User: A phenylalanine on a helix near the C-terminus stands out at this site on a putative bacterial pterin-4-alpha-carbinolamine dehydratase. What makes an antibody Fv suit it?

Target: MEKLSVTEIETKLKTLDSWEYIDGAIETSLEFGNFKEAFATMTRIAFECELQGHHPDWSNVYKSLNIRLNTHDAGGVTEKDFKLAKAIENIVFGE

Starting Fv: VH: QVQLVQSGAEVKKPGSSVKVSCKASGYDFGGVYISWVRQAPGQGLEYLGIILLQNGYTNYNEKFKGRVTITADKSTSTAYMELSSLRSEDTAVYYCARGRINPDVRVNGKYVWGQGTMVTVSS VL: DVVMTQSPLSLPVTLGQPASISCRSSQSLVDSYGFTQLYWFQQRPGQSPRRLIYEVSKRDSGVPDRFSGSGSGTDFTLKISRVEAEDVGVYYCMQFSGFTQTFGQGTKLEIK

Reply: We can compare each variant with the parent sequence, the best design so far. Both the interfaces and the binding changes are computed, not measured. Numbering runs sequentially along each chain.

User: The start has no reliable pose to read contacts from. Is it correct that heavy-chain I101F in CDR-H3, with light-chain Q37N in CDR-L1, outperforms it?

Reply: Correct; predicted binding is far better, and this becomes the parent sequence. Heavy-chain F101 only grazes target F93, and light-chain N37 makes no lasting target contact. The contacts don't explain the gain, and neither substitution can take sole credit.

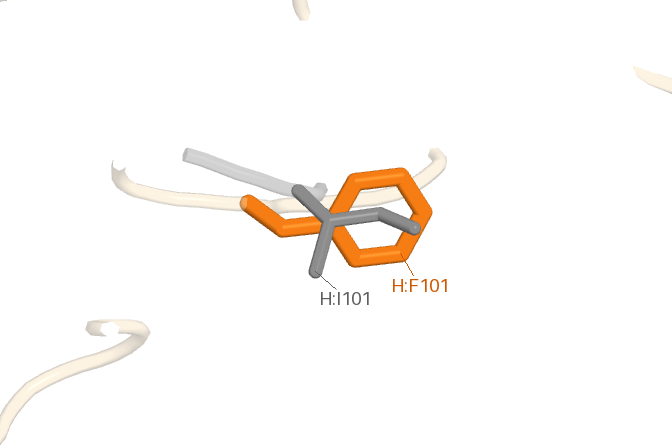
Heavy-chain I101F, old side chain gray and new orange, with no target residue (blue in close-ups) near enough to draw. The close-ups each come from a single predicted structure, whose polar contacts are dashed; the discussion ignores those that don't recur across predictions.

User: Light-chain S61 in CDR-L2 rests against target E20 and hydrogen-bonds to it. Is S61E tighter, looser or the same?

Reply: Far looser, by prediction. The new glutamate lies near E20, so charge repulsion is the likely cause.

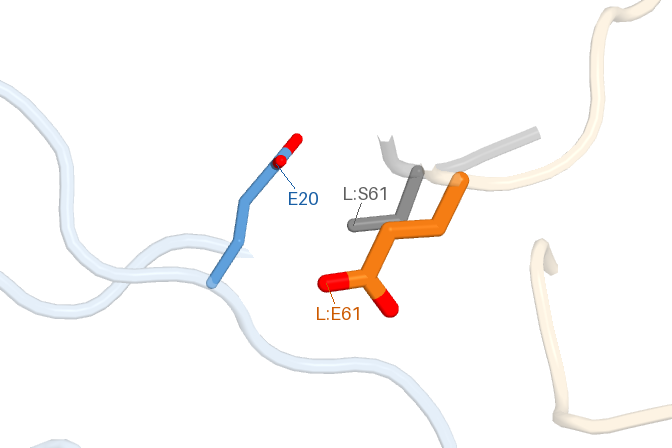
Light-chain S61E with target E20.

User: Heavy-chain D104 in CDR-H3 sits near target E37, another acid. Does D104R disrupt association?

Reply: No, predicted association is promoted, and the substitution is kept. Arginine forms a salt bridge with E37. The gain could come from that pairing, from ending the repulsion, or both.

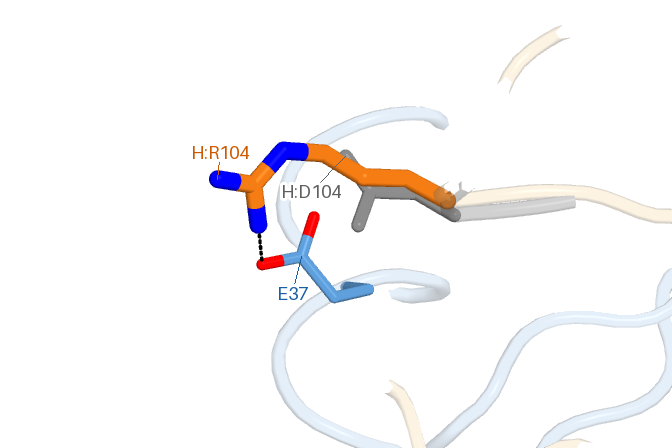
Heavy-chain D104R with target E37.

User: Heavy-chain V105 in CDR-H3 nestles against target L30, F32 and V92, while light-chain S61 hydrogen-bonds to target E20. Summarise the effect of V105M with S61R.

Reply: Reduced binding is predicted. Methionine keeps F32 and V92 but loses L30, and arginine merely skims target D17 through E20. A poorer hydrophobic fit is plausible, but either substitution could be responsible.

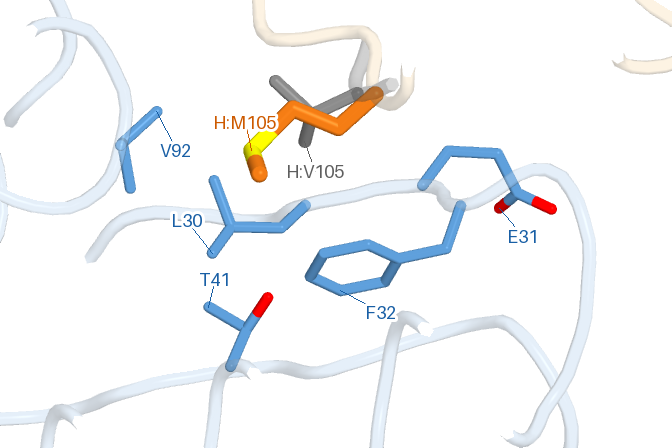
Heavy-chain V105M with target L30, F32 and V92.

User: Heavy-chain R106 in CDR-H3 shares a backbone hydrogen bond with target E31. Does R106Y outperform the parent sequence?

Reply: No, it is predicted to underperform by a wide margin. The backbone bond survives, and heavy-chain D28 gains a salt bridge to target K86, so the contacts leave this unexplained. Losing positive charge beside an acidic strand residue may matter.

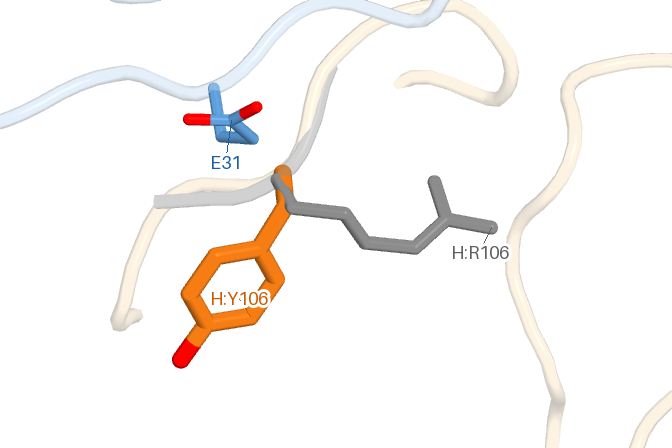
Heavy-chain R106Y with target E31.

User: In CDR-H3, heavy-chain R104 pairs with target E37, and heavy-chain G109 brushes target D17 and S18. What is the verdict on R104M with G109R?

Reply: Much looser in the model. Methionine lies against E37 without the salt bridge and makes a backbone hydrogen bond with target G33. Arginine presses on target D17 and F93. Crowding or the relocated charge might hurt, but the two substitutions aren't separated.

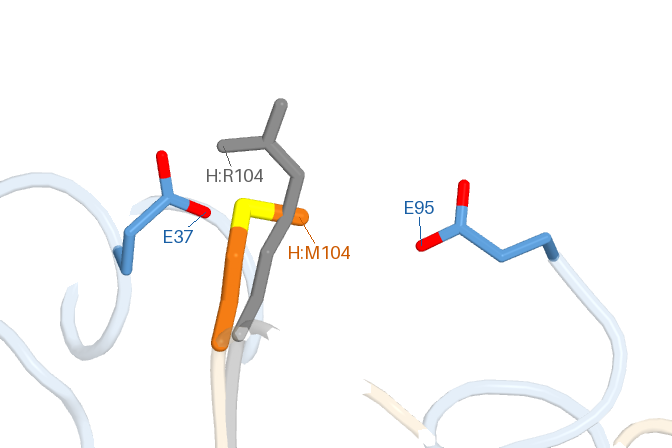
Heavy-chain R104M with target E37 and E95.

User: Heavy-chain R100 in CDR-H3 lies against target D17 and F93 and forms a salt bridge with target E89. Does R100L disrupt association?

Reply: Yes, predicted association weakens. Leucine still contacts D17 and F93, and heavy-chain K110 gains a hydrogen bond to the target L13 backbone. The E89 bridge is gone, suggesting that packing cannot replace the charge.

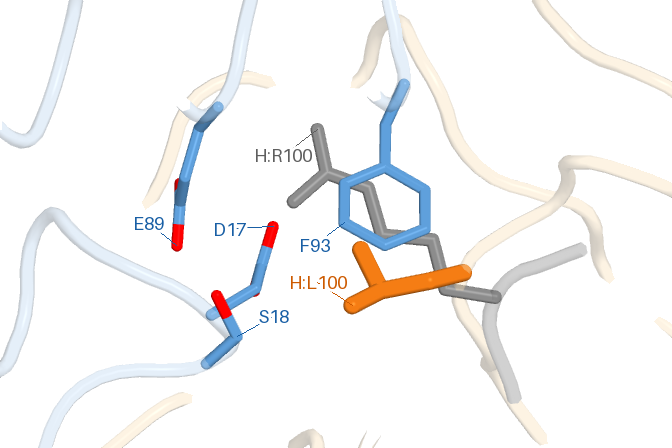
Heavy-chain R100L with target D17, E89 and F93.

User: Summarise the consequence of heavy-chain V105A, where valine touches target L30, F32 and V92.

Reply: Reduced predicted binding. Alanine reaches only F32 and is probably too small to cover this hydrophobic patch.

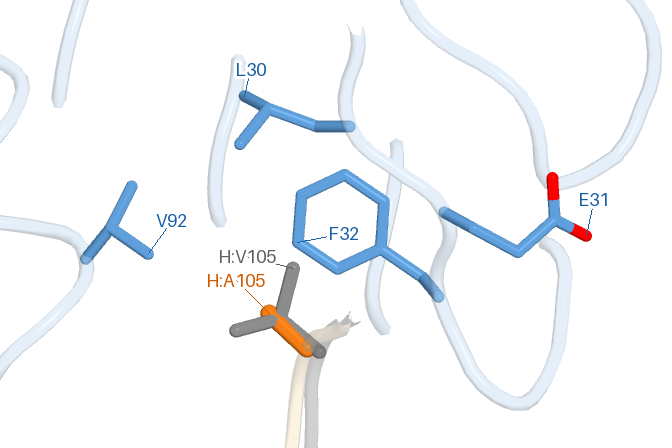
Heavy-chain V105A with target L30, F32 and V92.

User: Heavy-chain V32 in CDR-H1 has no consistent target contact. Is it correct that V32I outperforms the parent sequence?

Reply: Incorrect; predicted performance is on par, so valine stays. Isoleucine just reaches target D17. Hydrogen bonds appear between the heavy-chain N108 and target S29 backbones, and between light-chain K58 and target S64, without evident benefit. The position seems peripheral.

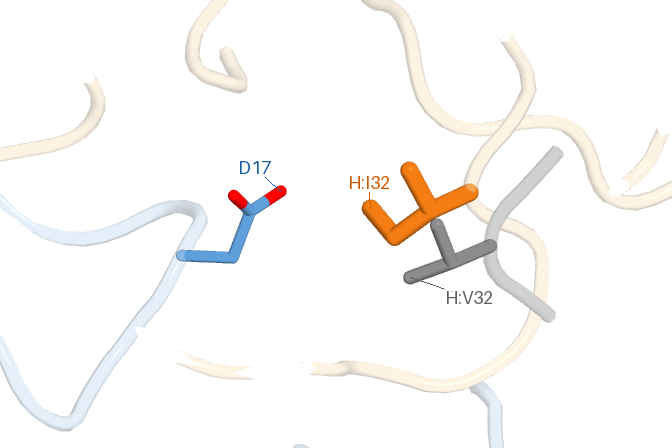
Heavy-chain V32I with target D17.

User: Give a verdict on light-chain S61A, at the serine that hydrogen-bonds to target E20.

Reply: The same, by prediction, and serine stays. Alanine loses the bond and only grazes E20. That bond therefore looks dispensable, which supports repulsion as the trouble with glutamate.

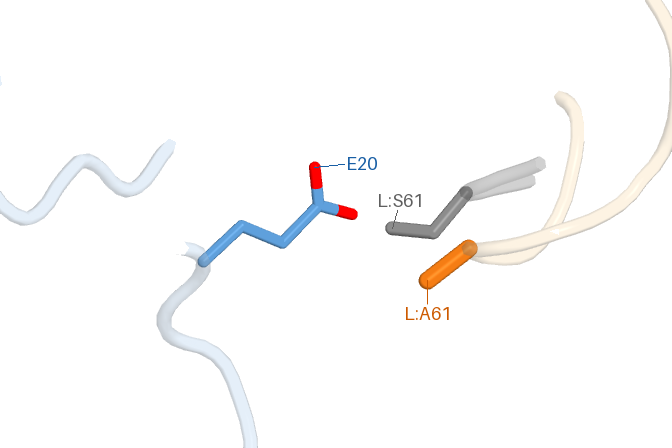
Light-chain S61A with target E20.

User: Heavy-chain G109 lightly touches target D17 and S18. Does G109A disrupt association?

Reply: No, modelled association improves, and this becomes the parent sequence. Alanine brushes both residues plus target F93. Heavy-chain D28 pairs with target K86 but nears the like-charged D17, heavy-chain K110 bonds to the target K14 backbone, and heavy-chain V105 loses target V92. The methyl group may steady the loop in a slightly different position.

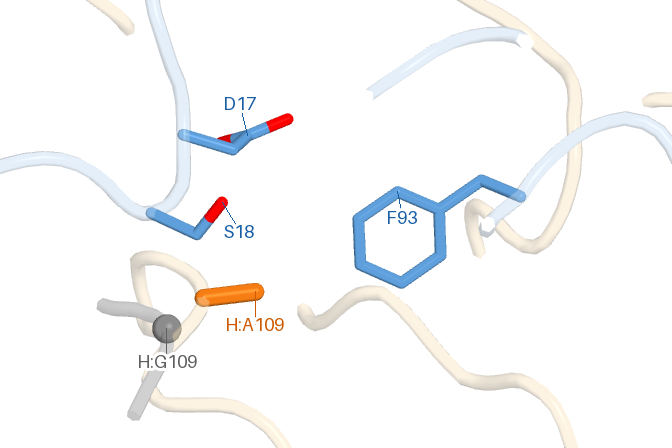
Heavy-chain G109A with target D17, S18 and F93.

User: Heavy-chain R98 in CDR-H3 forms a salt bridge with target D17. Summarise what R98H does.

Reply: Greatly reduced binding is predicted. Histidine hardly reaches D17. Among other shifts, heavy-chain K110 loses its bond to target K14, and heavy-chain R104 settles against target E37. Shorter and mostly neutral, histidine probably cannot stand in for arginine's charge.

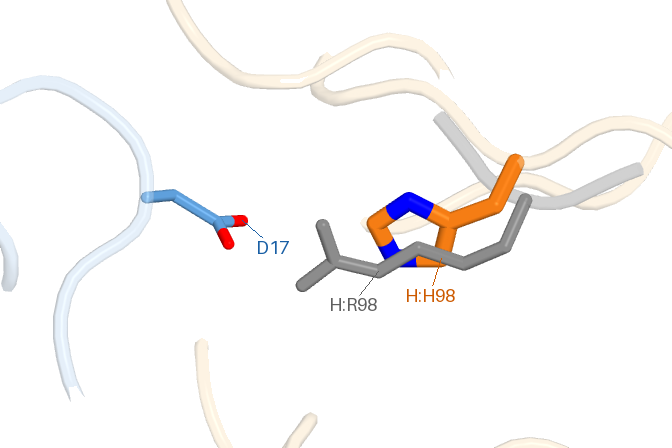
Heavy-chain R98H with target D17.

User: Heavy-chain R106 still bonds backbone to backbone with target E31. Does R106Y do better than the current parent sequence?

Reply: No, it underperforms in this prediction too. The backbone bond holds, but light-chain F35 loses its packing with target G33, as does light-chain K58 with E31. Both results fit a preference for positive charge, though neither proves it.

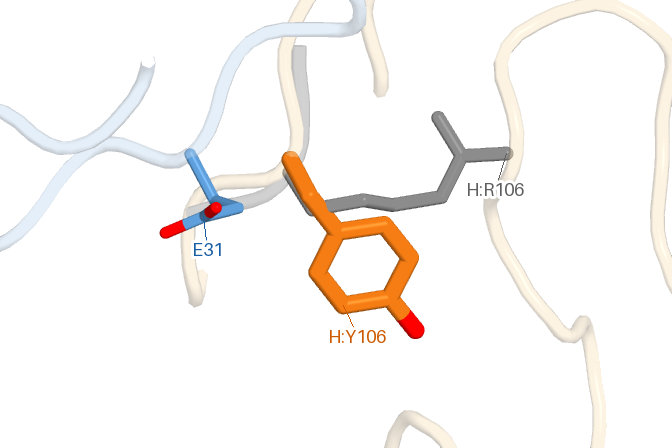
Heavy-chain R106Y beside target E31.

User: Heavy-chain R100 now bridges to target D17 and E89 while lying against D17 and target F93. Is R100W tighter, looser or the same?

Reply: Far looser, as computed. Tryptophan contacts target V92 and F93 but makes neither salt bridge. Heavy-chain F29 gains contact with F93, while heavy-chain V105 loses target L30. As with leucine, hydrophobic contact appears to be a poor trade for charge.

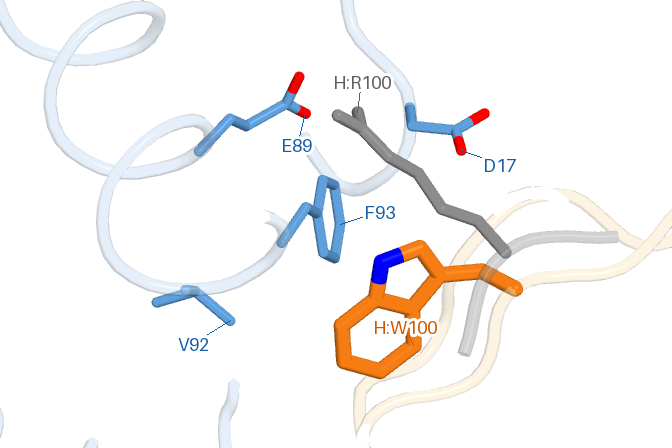
Heavy-chain R100W with target D17, E89, V92 and F93.

User: Heavy-chain K110 in CDR-H3 hydrogen-bonds to the target backbone at L13, K14 and L16. It also rests on target D17, with a bond between their backbones. Does K110R disrupt association?

Reply: No, predicted association is essentially unaffected, and lysine stays. Arginine keeps everything except the K14 bond, so either positive side chain seems to suit these backbone carbonyls at the helix end.

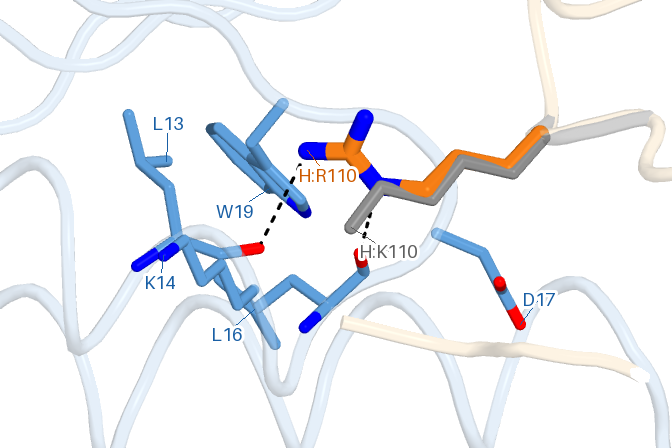
Heavy-chain K110R with target L13, K14, L16 and D17.

User: Heavy-chain R104 pairs with target E37, while light-chain F96 in CDR-L3 has no stable target contact. Summarise R104G with F96M.

Reply: Roughly unaltered predicted binding, so neither is kept. Glycine skims target E31, F32 and G33, methionine makes no regular contact, and light-chain K58 loses its packing with E31. Removing the original aspartate may have mattered more than adding the salt bridge, although the light-chain substitution could mask a loss.

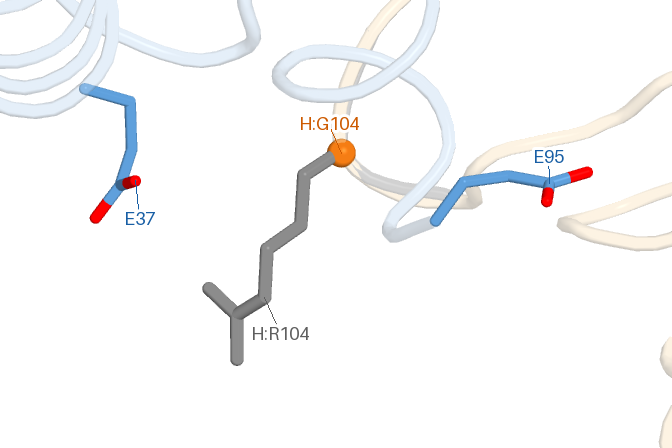
Heavy-chain R104G with target E37 and E95.

User: Heavy-chain N102 in CDR-H3 hydrogen-bonds to the target V92 backbone. Is it correct that N102Y outperforms the parent sequence?

Reply: Incorrect; it is predicted to do far worse. Tyrosine instead bonds to target D17 and leans on target F93. Heavy-chain R100 loses its bridge to target E89, and heavy-chain K110 its bond to target K14. The large ring probably displaces the loop.

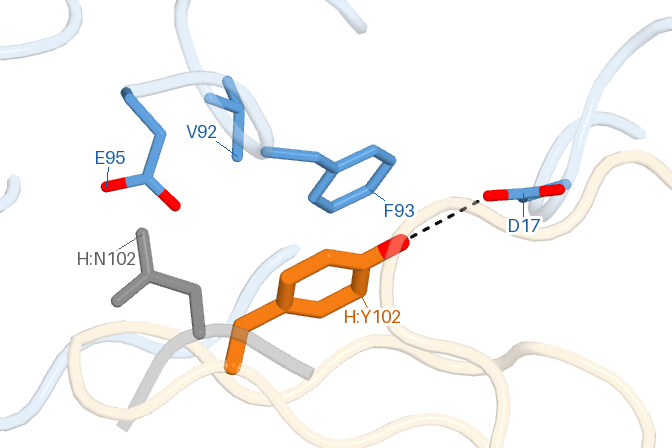
Heavy-chain N102Y with target D17, V92 and F93.

User: Which variant ranks highest overall?

Reply: The one carrying heavy-chain I101F, D104R and G109A with light-chain Q37N. Its predicted binding is far better than the start's, and its interface is confidently modelled.

Its sequence: VH: QVQLVQSGAEVKKPGSSVKVSCKASGYDFGGVYISWVRQAPGQGLEYLGIILLQNGYTNYNEKFKGRVTITADKSTSTAYMELSSLRSEDTAVYYCARGRFNPRVRVNAKYVWGQGTMVTVSS VL: DVVMTQSPLSLPVTLGQPASISCRSSQSLVDSYGFTNLYWFQQRPGQSPRRLIYEVSKRDSGVPDRFSGSGSGTDFTLKISRVEAEDVGVYYCMQFSGFTQTFGQGTKLEIK

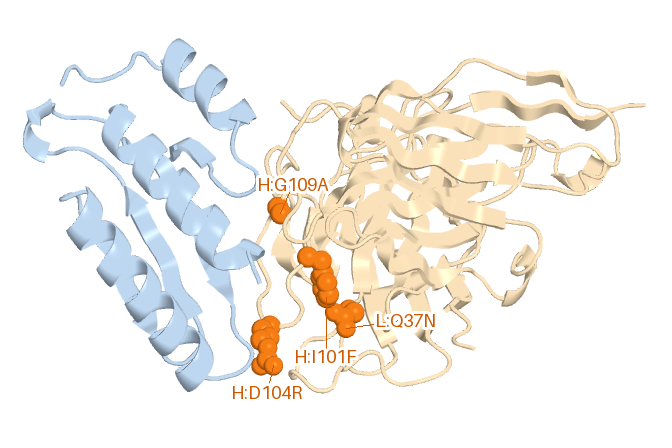
The whole final complex, target pale blue and binder pale orange, with side chains that differ from the start as orange spheres.

User: What does this target want from a binder?

Reply: The predictions favor a positively charged CDR-H3 with closely fitted hydrophobic residues. On the heavy chain, that means arginine at 98 and 100 for target D17 and E89, arginine over tyrosine at 106, and lysine or arginine at 110 for the target backbone. They also favor asparagine at 102 for the target V92 backbone, alanine over glycine at 109, and valine at 105 against target L30 and F32. Heavy-chain V107 and light-chain F35 add packing, though no variant tests them.

They disfavor acids at heavy-chain 104 and light-chain 61, which face target E37 and E20. They also argue against shrinking heavy-chain V105, putting a bulky ring at heavy-chain 102, or replacing heavy-chain R100 with a hydrophobic residue, however inviting target F93 looks.